Student: The target is acyl carrier protein from Sphingomonadaceae, and the sequence may be one domain of it.
Target sequence: MTPADRTRRILREHLGVDAEQLTDDAHLADDLGADSLDPVELALAVEDEFSITVTDDETAACTTVGDWIKLVEGRVG
The binder is an antibody Fv, with each chain numbered sequentially from its first residue.
Starting VH and VL: VH: EVQLVESGGGLVQPGGSLRLSCAASGFTSSFGLMHWVRQAPGKGLEWVASIFALIPMTYYADSVKGRFTISADTSKNTAYLQMNSLRAEDTAVYYCARSAGRRGFEYWGQGTLVTVSS VL: DIQMTQSPSSLSASVGDRVTITCRASQSINNGLAWYQQKPGKAPKLLIYSASKLASGVPSRFSGSRSGTDFTLTISSLQPEDFATYYCQQRYNGDFTFGQGTKVEIK

Co-folded model of the target and the binder:
């Protein structure tokens, strides 16, 4: 699986949403129902999956599905 | 196999203290939350506290803020609930639970009874 | 804390009946709602998460739905083993409060 596919899997499983909802421009809060706890848990899941470090500022900047994919692709590429 | 085991319940006088433990085993990931949920005899479920151990981040119900402290020892895969200034209304079975993401409390222990009485 | 108002507090139904339990949140909680089943003397069991997703191993006769801040658990054909108390629970911004519960009794 590509890093993007693995990132979408994490988002789908964590947020309890369908794969069709995970378009790159989907907003985690407005479109997918995320609350303030979800970004913290997502950052840890991403760090665990890819063996990378994600800062609090980087987590706060990831407001869409595409933002998370771009963050991951920039670290594993 | 995933397992949560609570311990530390017992009889205590009003104003006293108890420390509950929840030993976790069989989990392959460290990023979930641990929770305490209580149920007074014949009553419904009441969320008490939650911890995200790795940071950590803690959350408390209004009814226990200032009296209860949730903590974790990640080297032992154990969460704790320190209960101070206990009152009769704290009498309940205390369950430990674990969640990952928005999946709800998927795993539960069997509960430990705390009785606060003179 | 966010208030969860669950109704009815109890109901009696026959095997095969369609049973509906509702829960209303005092404010928006997005999809952050779960349903649990609890039998006497046992820990609760997760049935539904994210308002409508069926938990692993849960029979398909259980379903959940959302309309705004109103959430519904439906049992399409009540079975004898469904005699239990049901709780909704919200998860929003570090608040994990439960509804008051609904006791389902088999006639």
């Amino acid at each position: 699986m590509t890093p993007a596919d693995r990132t979408r899997r994490i988002l789908r499983e964590h947020l309890g949403v369908d794969a069709e909802q995970l378009t790159d421009d989907a907003h985690l809060a407005d479109d997918l129902g995320a609350d303030s706890l979800d970004p913290v848990e997502l950052a840890l899941a991403v760090e665990d999956e890819f063996s990378i470090t994600v800062t609090d500022d980087e987590t706060a900047a990831c407001t869409t599905v595409g933002d998370w994919i771009k963050l991951v692709e920039g670290r594993v590429g | 196999e995933v397992q949560l085991v609570e311990s530390g319940g017992g009889l205590v006088q009003p104003g006293g203290s108890l420390r509950l433990s929840c030993a976790a085993s069989g989990f392959t990931s460290s990023f979930g939350l641990m929770h305490w949920v209580r149920q007074a005899p014949g009553k419904g479920l009441e969320w008490v506290a939650s911890i995200f151990a790795l940071i950590p981040m803690t959350y408390y119900a209004d009814s226990v803020k200032g009296r209860f402290t949730i903590s974790a020892d990640t080297s032992k895969n154990t969460a704790y609930l320190q209960m101070n200034s206990l009152r009769a209304e704290d009498t309940a079975v205390y369950y430990c639970a674990r969640s990952a993401g928005r999946r709800g409390f998927e795993y539960w222990g069997q509960g430990t009874l705390v009785t606060v009485s003179s | 804390d966010i208030q969860m108002t669950q109704s009815p507090s109890s109901l009696s139904a026959s095997v095969g009946d369609r049973v509906t339990i509702t829960c209303r949140a005092s404010q928006s909680i997005n999809n952050g709602l779960a349903w649990y089943q609890q039998k006497p003397g046992k820990a609760p069991k997760l049935l539904i998460y994210s308002a409508s997703k069926l938990a692993s191993g849960v029979p398909s006769r259980f379903s959940g739905s959302r309309s705004g801040t109103d959430f519904t658990l439906t049992i399409s054909s009540l079975q004898p083993e469904d005699f239990a108390t049901y709780y909704c629970q919200q998860r929003y911004n570090g608040d994990f409060t439960f509804g008051q519960g609904t006791k389902v009794e088999i006639k």
All structures and effects here are computed by a prediction model, not measured, and real binding may differ.

Student: The first trial starts from that design. The swap is VL p.Phe96Tyr in CDR-L3, where Phe96 makes only light contact with the target's Leu37. If this were the only difference from the best design so far, would predicted binding remain the same?

Tutor: No, it is predicted to decrease, and by a large margin, so Phe96 stays. The model can't place the Tyr96 complex with confidence, so there are no new contacts to read. The old contact is too slight to explain such a drop. An extra polar hydroxyl in a greasy spot is one possible cause.

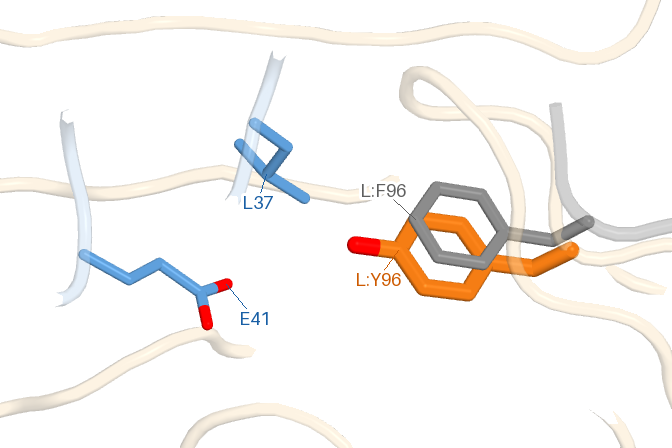
VL p.Phe96Tyr with the target's Leu37 and Glu41; the old side chain is gray, the new one orange and the target's residues blue. Dashes in these pictures mark polar contacts in a single prediction; only those that persist from model to model count as bonds in the text.

Student: Next trial: VH p.Phe31Tyr, in CDR-H1. Phe31 packs against Leu44 and Ala45 on a target helix. Say we engineer this swap into the binder. Gain, loss, or no real change in predicted binding?

Tutor: A predicted gain, so Tyr31 is carried forward. It rests on the same two residues, so the contacts don't explain the improvement. My inference is that tyrosine keeps the aromatic ring while its hydroxyl suits a site with polar surroundings.

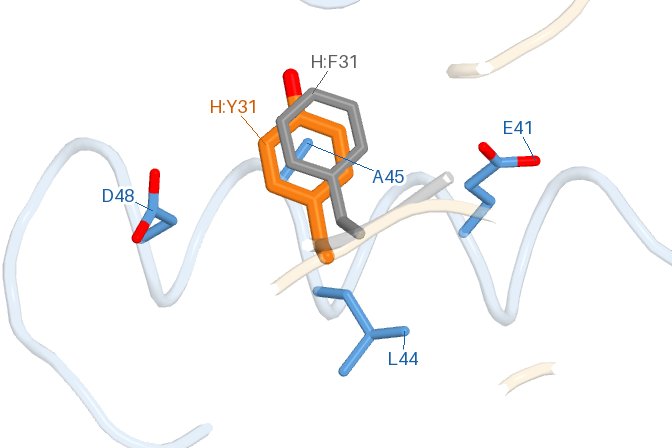
VH p.Phe31Tyr with the target's Glu41, Leu44, Ala45 and Asp48.

Student: The next trial makes two CDR-L3 swaps, VL p.Arg91Tyr and VL p.Phe96Leu. Arg91 forms salt bridges with the target's Asp35 and Asp38 and packs on Leu37, which Phe96 also touches. Is it true, as my colleague thinks, that this variant is predicted to bind more poorly than the best design so far?

Tutor: Yes, your colleague is right, and the predicted loss is large. Both original residues stay. No reliable pose comes out, so neither new side chain can be assigned contacts. Tyrosine can't replace arginine's positive charge beside two aspartates, which probably hurts, but this pair can't tell us how much each swap costs.

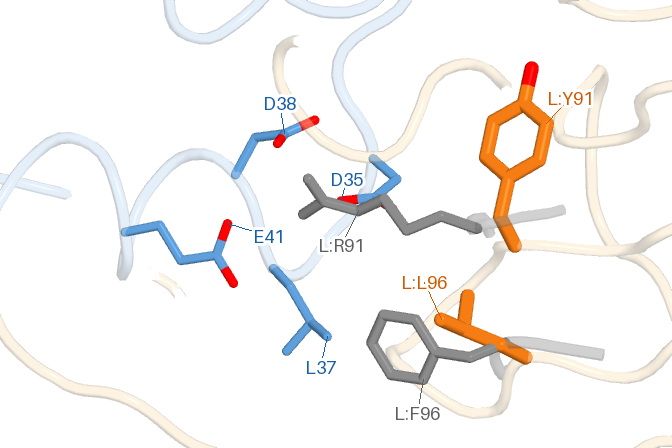
VL p.Arg91Tyr and VL p.Phe96Leu with the target's Asp35, Leu37, Asp38 and Glu41.

Student: Now VH p.Tyr59Phe in CDR-H2 together with VL p.Gly94Val in CDR-L3. Tyr59 packs on the target's Leu37, and Gly94 just grazes the same leucine. Is the variant predicted to be the better binder here?

Tutor: No, it is predicted to be much worse, and neither swap is kept. The modelled complex is too uncertain to yield contacts. Phe59 loses a hydroxyl, while Val94 adds bulk where glycine has no side chain. Either could matter, and this trial doesn't separate them.

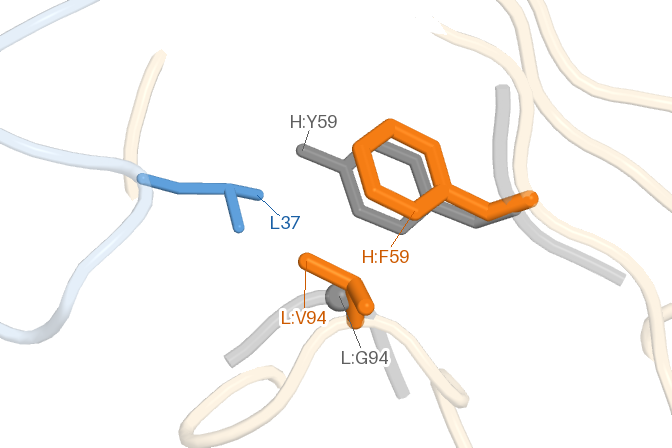
VH p.Tyr59Phe and VL p.Gly94Val near the target's Leu37, with the variant laid onto the earlier design's pose.

Student: Back to CDR-H1 with VH p.Tyr31Pro. Tyr31 lies on the target's Leu44 and Ala45. If that were the only difference from the best design so far, would predicted binding remain the same?

Tutor: No, a large decrease is predicted, and Tyr31 stays. Pro31 shifts to Asp48 and leaves Leu44 and Ala45 uncovered. Elsewhere, VH Arg102 loses its salt bridge with Asp35. Proline is small, rigid and without an aromatic ring, so it is probably a poor cover for this greasy patch.

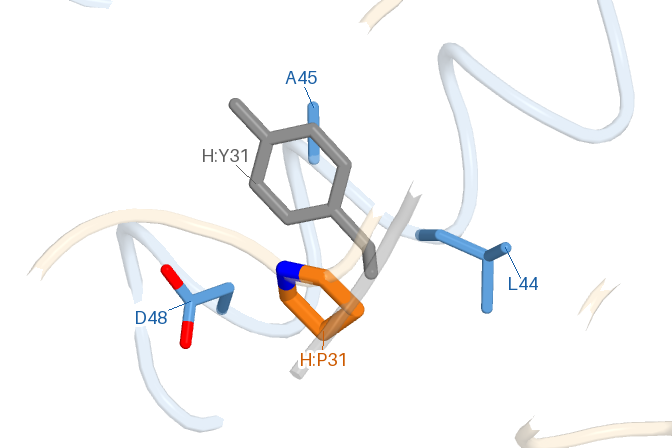
VH p.Tyr31Pro with the target's Leu44, Ala45 and Asp48.

Student: The next trial pairs VH p.Ser99Asn in CDR-H3 with VL p.Lys53Tyr in CDR-L2. Ser99 only brushes the target's Glu41. Lys53 packs on Gly16 and Val17 and forms a salt bridge with Asp18. Gain, loss, or no real change in predicted binding?

Tutor: A large predicted loss, so both swaps are dropped. Tyr53 keeps only Gly16, and Asn99 still just brushes Glu41. VH Gly101's backbone hydrogen bond to Glu41 and VH Arg102's salt bridge with Asp35 also vanish. Losing lysine's charge near Asp18 is a likely contributor, though the swaps aren't tested apart.

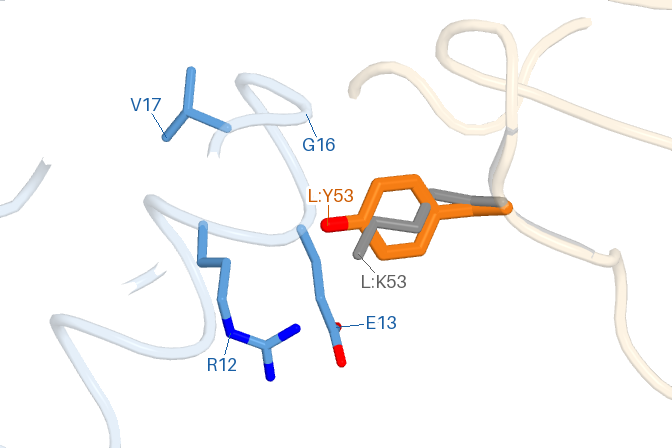
VL p.Lys53Tyr with the target's Arg12, Glu13, Gly16 and Val17, and the old binder laid onto the new pose.

Student: Next, VH p.Phe52Leu in CDR-H2 with VH p.Arg102Gly in CDR-H3. Phe52 packs on the target's Val40, Glu41 and Leu44. Arg102 packs on Leu15 and Asp38, forms salt bridges with Asp35 and Asp38, and shares a backbone-to-backbone hydrogen bond with His14. My colleague expects poorer predicted binding than the best design so far. Is that so?

Tutor: Yes, your colleague is right: predicted binding is worse, and both originals stay. Leu52 keeps Glu41 and Leu44, and VH Met57 now covers Val40. Gly102 keeps only the backbone bond with His14. The missing positive side chain is the likelier cost, but that remains an inference from a paired trial.

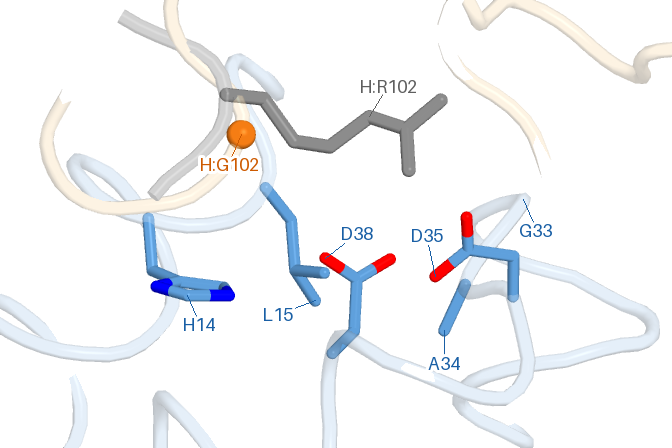
VH p.Arg102Gly with the target's His14, Leu15, Gly33, Ala34, Asp35 and Asp38.

Student: Now VL p.Ser50Asn in CDR-L2 and VL p.Arg91Tyr in CDR-L3. Ser50 packs on the target's Gly16, while Arg91 holds Asp35 and Asp38 by salt bridges and packs on Leu37. Is this variant predicted to be the better binder?

Tutor: No, it is predicted to be worse, and neither swap is kept. Asn50's side chain does gain hydrogen bonds to the backbone of Leu15 and Gly16. Tyr91, however, only grazes Asp35, and VL Lys53 loses its packing on Val17. The new polar bonds probably don't make up for arginine's lost charge.

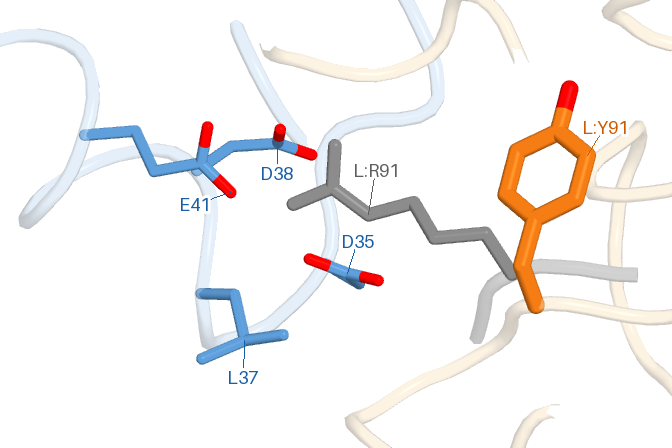
VL p.Arg91Tyr with the target's Asp35, Leu37, Asp38 and Glu41.

Student: The next trial is VL p.Asn93Arg in CDR-L3. Asn93 makes a backbone hydrogen bond to the target's Asp35, and its side chain hydrogen-bonds to both the backbone and the side chain of Ser36. With this as the only change, would predicted binding remain the same?

Tutor: No, it is predicted to decrease greatly, so Asn93 stays. The model finds no dependable arrangement for the Arg93 complex. Arginine is much longer than asparagine and may not fit this close-contact site, even though its charge could in principle suit Asp35.

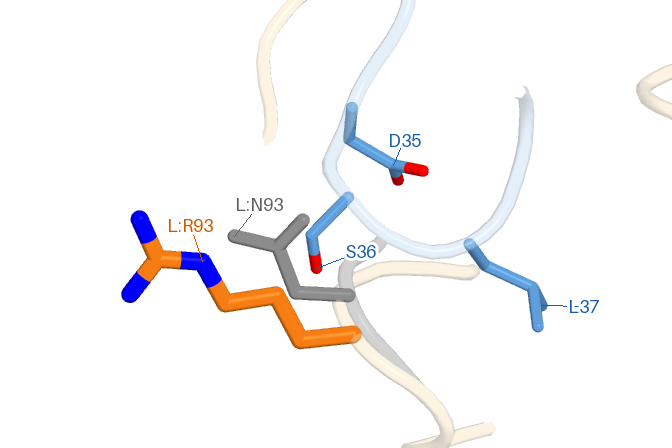
VL p.Asn93Arg with the target's Asp35, Ser36 and Leu37.

Student: Then a framework swap, VL p.Tyr49Phe. Tyr49 has only slight contact with the target's Gly16. Gain, loss, or no real change in predicted binding?

Tutor: No real change is predicted, and Tyr49 is retained. Phe49 packs a little more fully on Gly16, but that brings no clear benefit. The tyrosine's hydroxyl seems to matter little here.

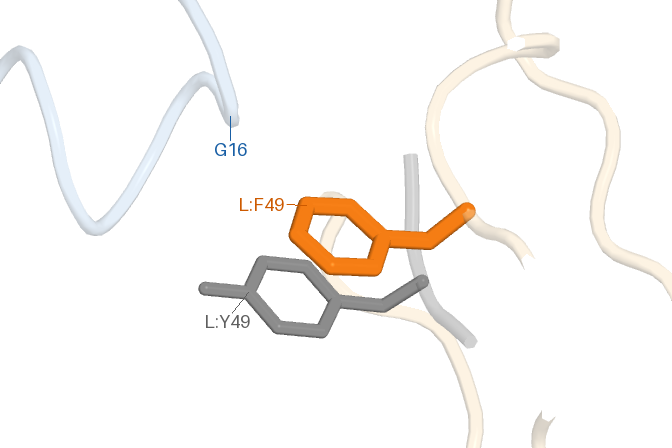
VL p.Tyr49Phe with the target's Gly16.

Student: Next is VL p.Arg91Ser on its own. Arg91 still has its salt bridges to Asp35 and Asp38 and its packing on Leu37. Is my colleague right that this variant is predicted to bind more poorly than the best design so far?

Tutor: Yes, and the predicted loss is large, so Arg91 stays. Again the pose is too unsure to give contacts. This trial isolates the position: serine is short and uncharged, so it probably can't answer the aspartates or cover Leu37.

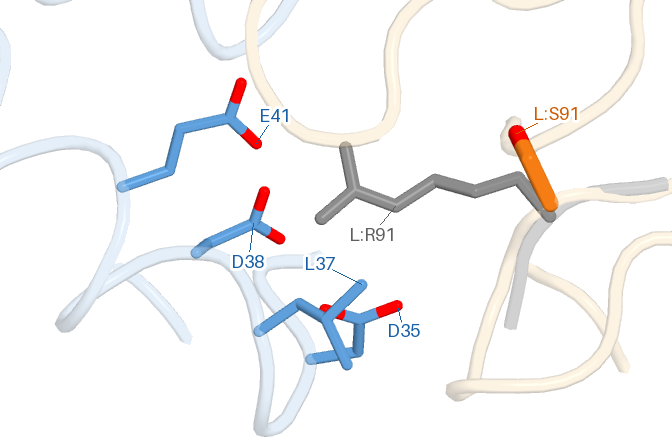
VL p.Arg91Ser near the target's Asp35, Leu37, Asp38 and Glu41, with the variant laid onto the earlier design's pose.

Student: VH p.Tyr59Leu comes next. Tyr59 in CDR-H2 packs on the target's Leu37. Is the variant predicted to be the better binder here?

Tutor: No, it is predicted to be comparable, and Tyr59 is kept. Leu59 touches Leu37 only lightly. VH Leu33 gains packing on Glu41, and VL Asn31's side chain gains hydrogen bonds to the backbone of Leu15 and Gly16. Against that, VH Ile55 loses Val40 and VH Arg102 loses its packing on Asp38. These gains and losses may roughly cancel. Leucine also lacks the hydroxyl, so its loss alone is an unlikely explanation for the earlier failure of Phe59 with VL Val94.

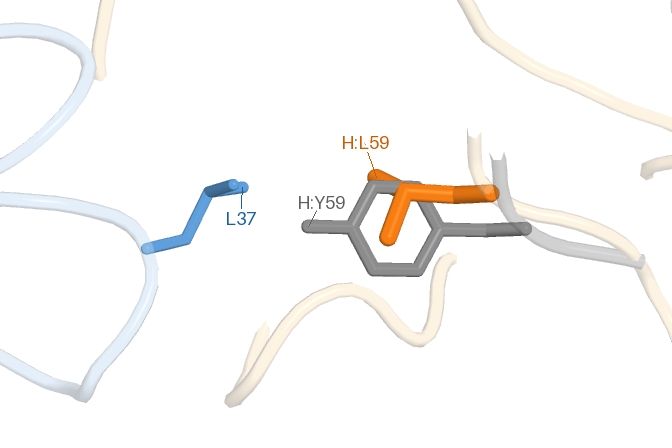
VH p.Tyr59Leu with the target's Leu37.

Student: Now VH p.Arg102Tyr in CDR-H3 with VL p.Gly94Asp in CDR-L3. Arg102 has its backbone bond with His14, its packing on Leu15 and Asp38, and its salt bridges to Asp35 and Asp38. Gly94 lightly touches Leu37. If these were the only differences, would predicted binding remain the same?

Tutor: No, a large decrease is predicted, and both originals stay. No contacts can be read with confidence. One swap removes a positive charge and the other adds a negative one, both unfavorable near an acidic surface. How the damage divides is unknown.

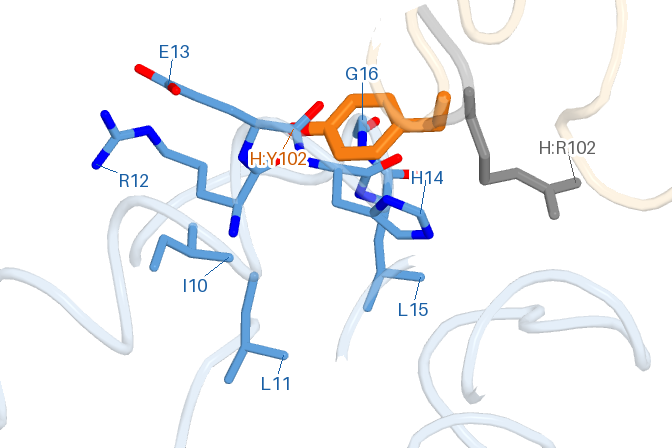
VH p.Arg102Tyr near target residues Ile10 to Gly16, including His14 and Leu15, with the variant laid onto the earlier design's pose.

Student: Another trial at VL position 93: p.Asn93Lys. Asn93 bonds to Asp35 through its backbone and to Ser36 through its side chain. Gain, loss, or no real change in predicted binding?

Tutor: A predicted loss, so Asn93 remains. Lys93 keeps the backbone hydrogen bond to Asp35 and packs on that residue, but both hydrogen bonds to Ser36 are gone. VH Tyr31 also loses Leu44. As with arginine, a long charged chain seems a poor substitute for compact, polar asparagine.

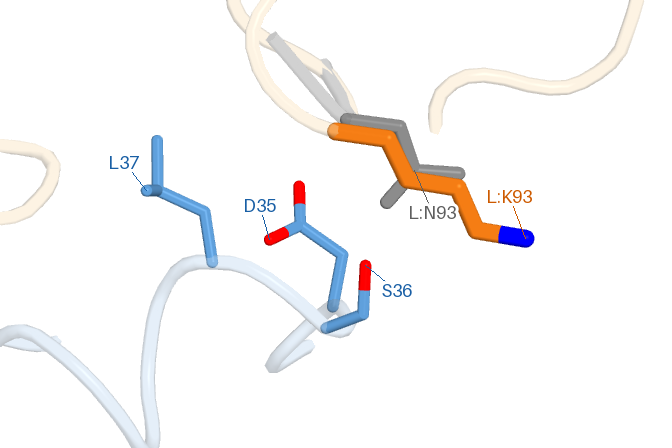
VL p.Asn93Lys with the target's Asp35, Ser36 and Leu37.

Student: Next, two CDR-H2 swaps: VH p.Phe52Leu and VH p.Leu54Lys. Phe52 packs on the target's Val40, Glu41 and Leu44, and Leu54 barely reaches Leu44. Is it true, as my colleague thinks, that this variant is predicted to bind more poorly than the best design so far?

Tutor: No, it is predicted to bind more strongly, and both swaps are carried forward. Leu52 now packs on Leu44 alone, and Lys54 packs there too. VH Leu33 gains Leu37, and VH Met57 gains Val40. Perhaps the smaller Leu52 lets its neighbors settle closer, while lysine's charge suits an acidic target. The pair earns the credit jointly.

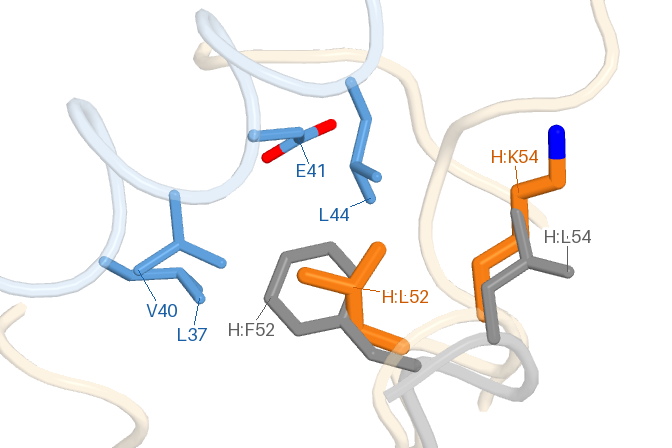
VH p.Phe52Leu and VH p.Leu54Lys with the target's Leu37, Val40, Glu41 and Leu44.

Student: From that new best design, the next trial is VH p.Gly101Asn in CDR-H3. Gly101 makes a backbone hydrogen bond to the target's Glu41. Is the variant predicted to be the better binder?

Tutor: No, it is predicted to be much worse, so Gly101 stays. Asn101 keeps the backbone bond and adds both a hydrogen bond to His14 and packing on it. Yet VH Ile55 loses Leu44, and VH Arg102 loses its salt bridge with Asp35. The added side chain probably crowds a tight spot.

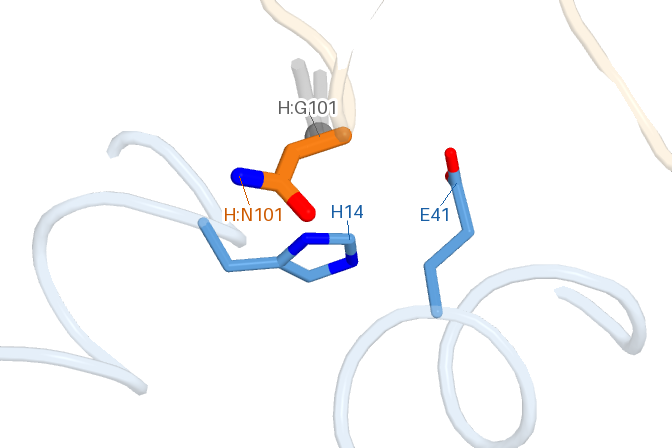
VH p.Gly101Asn with the target's His14 and Glu41.

Student: What about the smaller VH p.Gly101Ala, at the same backbone bond to Glu41? Would predicted binding remain the same if this were the only difference?

Tutor: No, it is predicted to decrease, and glycine stays again. Ala101 keeps the bond and packs on His14, which VH Tyr31 now also packs on and hydrogen-bonds. But Ile55 loses Leu44, and Arg102 loses both its salt bridge with Asp35 and its packing on Asp38. Even one methyl group seems too much here.

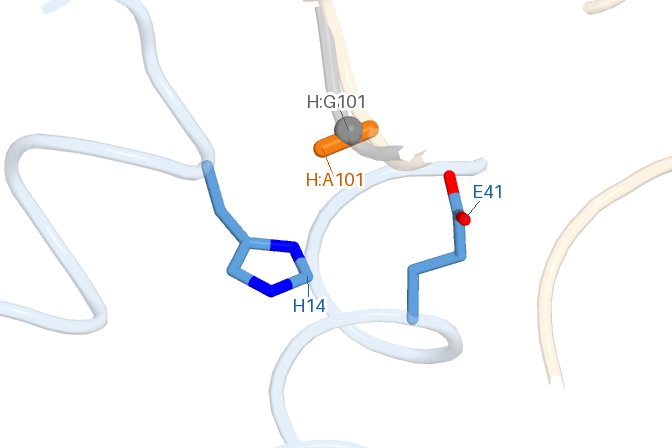
VH p.Gly101Ala with the target's His14 and Glu41.

Student: Next, VH p.Arg102Lys in CDR-H3 with VL p.Asp95Val in CDR-L3. Arg102 has the His14 backbone bond, packing on Leu15 and Asp38, and salt bridges to Asp35 and Asp38. Asp95 has no steady contact with the target. Gain, loss, or no real change in predicted binding?

Tutor: A predicted gain, and both swaps are carried forward. Lys102 keeps the His14 bond, Leu15 and the Asp38 salt bridge. It gives up Asp35, but its side chain hydrogen-bonds to the backbone of Gly33. Val95 still has no steady contact, while VL Asn31 gains a hydrogen bond to the backbone of Leu15. Lysine preserves the positive charge, and removing a negative one may ease repulsion, but the swaps aren't separated.

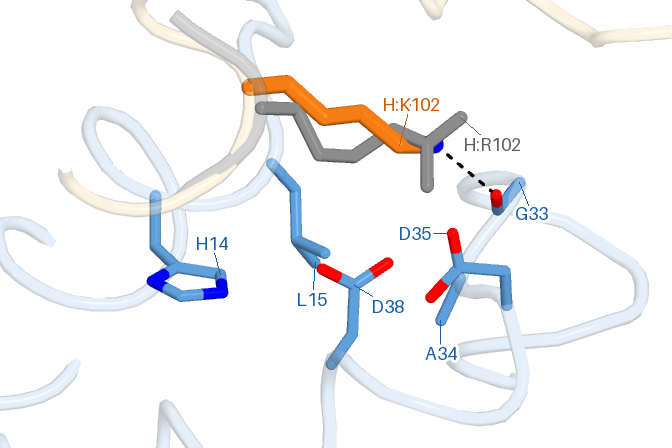
VH p.Arg102Lys with the target's His14, Leu15, Gly33, Ala34, Asp35 and Asp38.

Student: So which design is the overall best?

Tutor: This last one. It carries VH p.Phe31Tyr, p.Phe52Leu, p.Leu54Lys and p.Arg102Lys, plus VL p.Asp95Val, and is predicted to bind far better than the start.
Final VH and VL: VH: EVQLVESGGGLVQPGGSLRLSCAASGFTSSYGLMHWVRQAPGKGLEWVASILAKIPMTYYADSVKGRFTISADTSKNTAYLQMNSLRAEDTAVYYCARSAGKRGFEYWGQGTLVTVSS VL: DIQMTQSPSSLSASVGDRVTITCRASQSINNGLAWYQQKPGKAPKLLIYSASKLASGVPSRFSGSRSGTDFTLTISSLQPEDFATYYCQQRYNGVFTFGQGTKVEIK

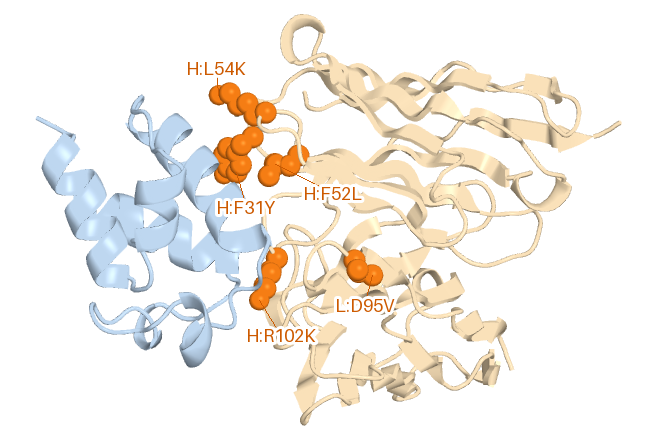
The whole final complex, with the target pale blue, the binder pale orange, and the side chains that differ from the start as orange spheres.

Student: What does this target want from a binder?

Tutor: The predictions favor positive charge facing its acidic residues. VL Arg91 answers Asp35, Asp38 and Glu41, and neither serine nor, in paired trials, tyrosine replaces it well. VH 102 favors arginine or lysine, while glycine and tyrosine appear only in losing pairs. VL Lys53 pairs with Asp18 and looks worth keeping, though its one replacement was also tested in a pair.

The greasy helix face of Leu37, Val40, Leu44 and Ala45 favors a hydrophobic cover from VH: Tyr31, Leu33, Leu52, Ile55, Met57 and Tyr59. Position 31 favors an aromatic ring, tyrosine over phenylalanine, and not proline. Position 59 tolerates leucine. Lys54 can pack on Leu44 as well, though its benefit is shown only alongside Leu52.

Some sites favor compactness. VH Gly101 should stay glycine, and VL Asn93 should stay a short polar residue that can reach Ser36. VL Phe96 is best not made tyrosine. Avoid adding bulk or negative charge at VL Gly94, with some doubt, because both of its swaps came in pairs. New contacts alone are no guarantee: Asn101 gains His14 and is still predicted to lose badly.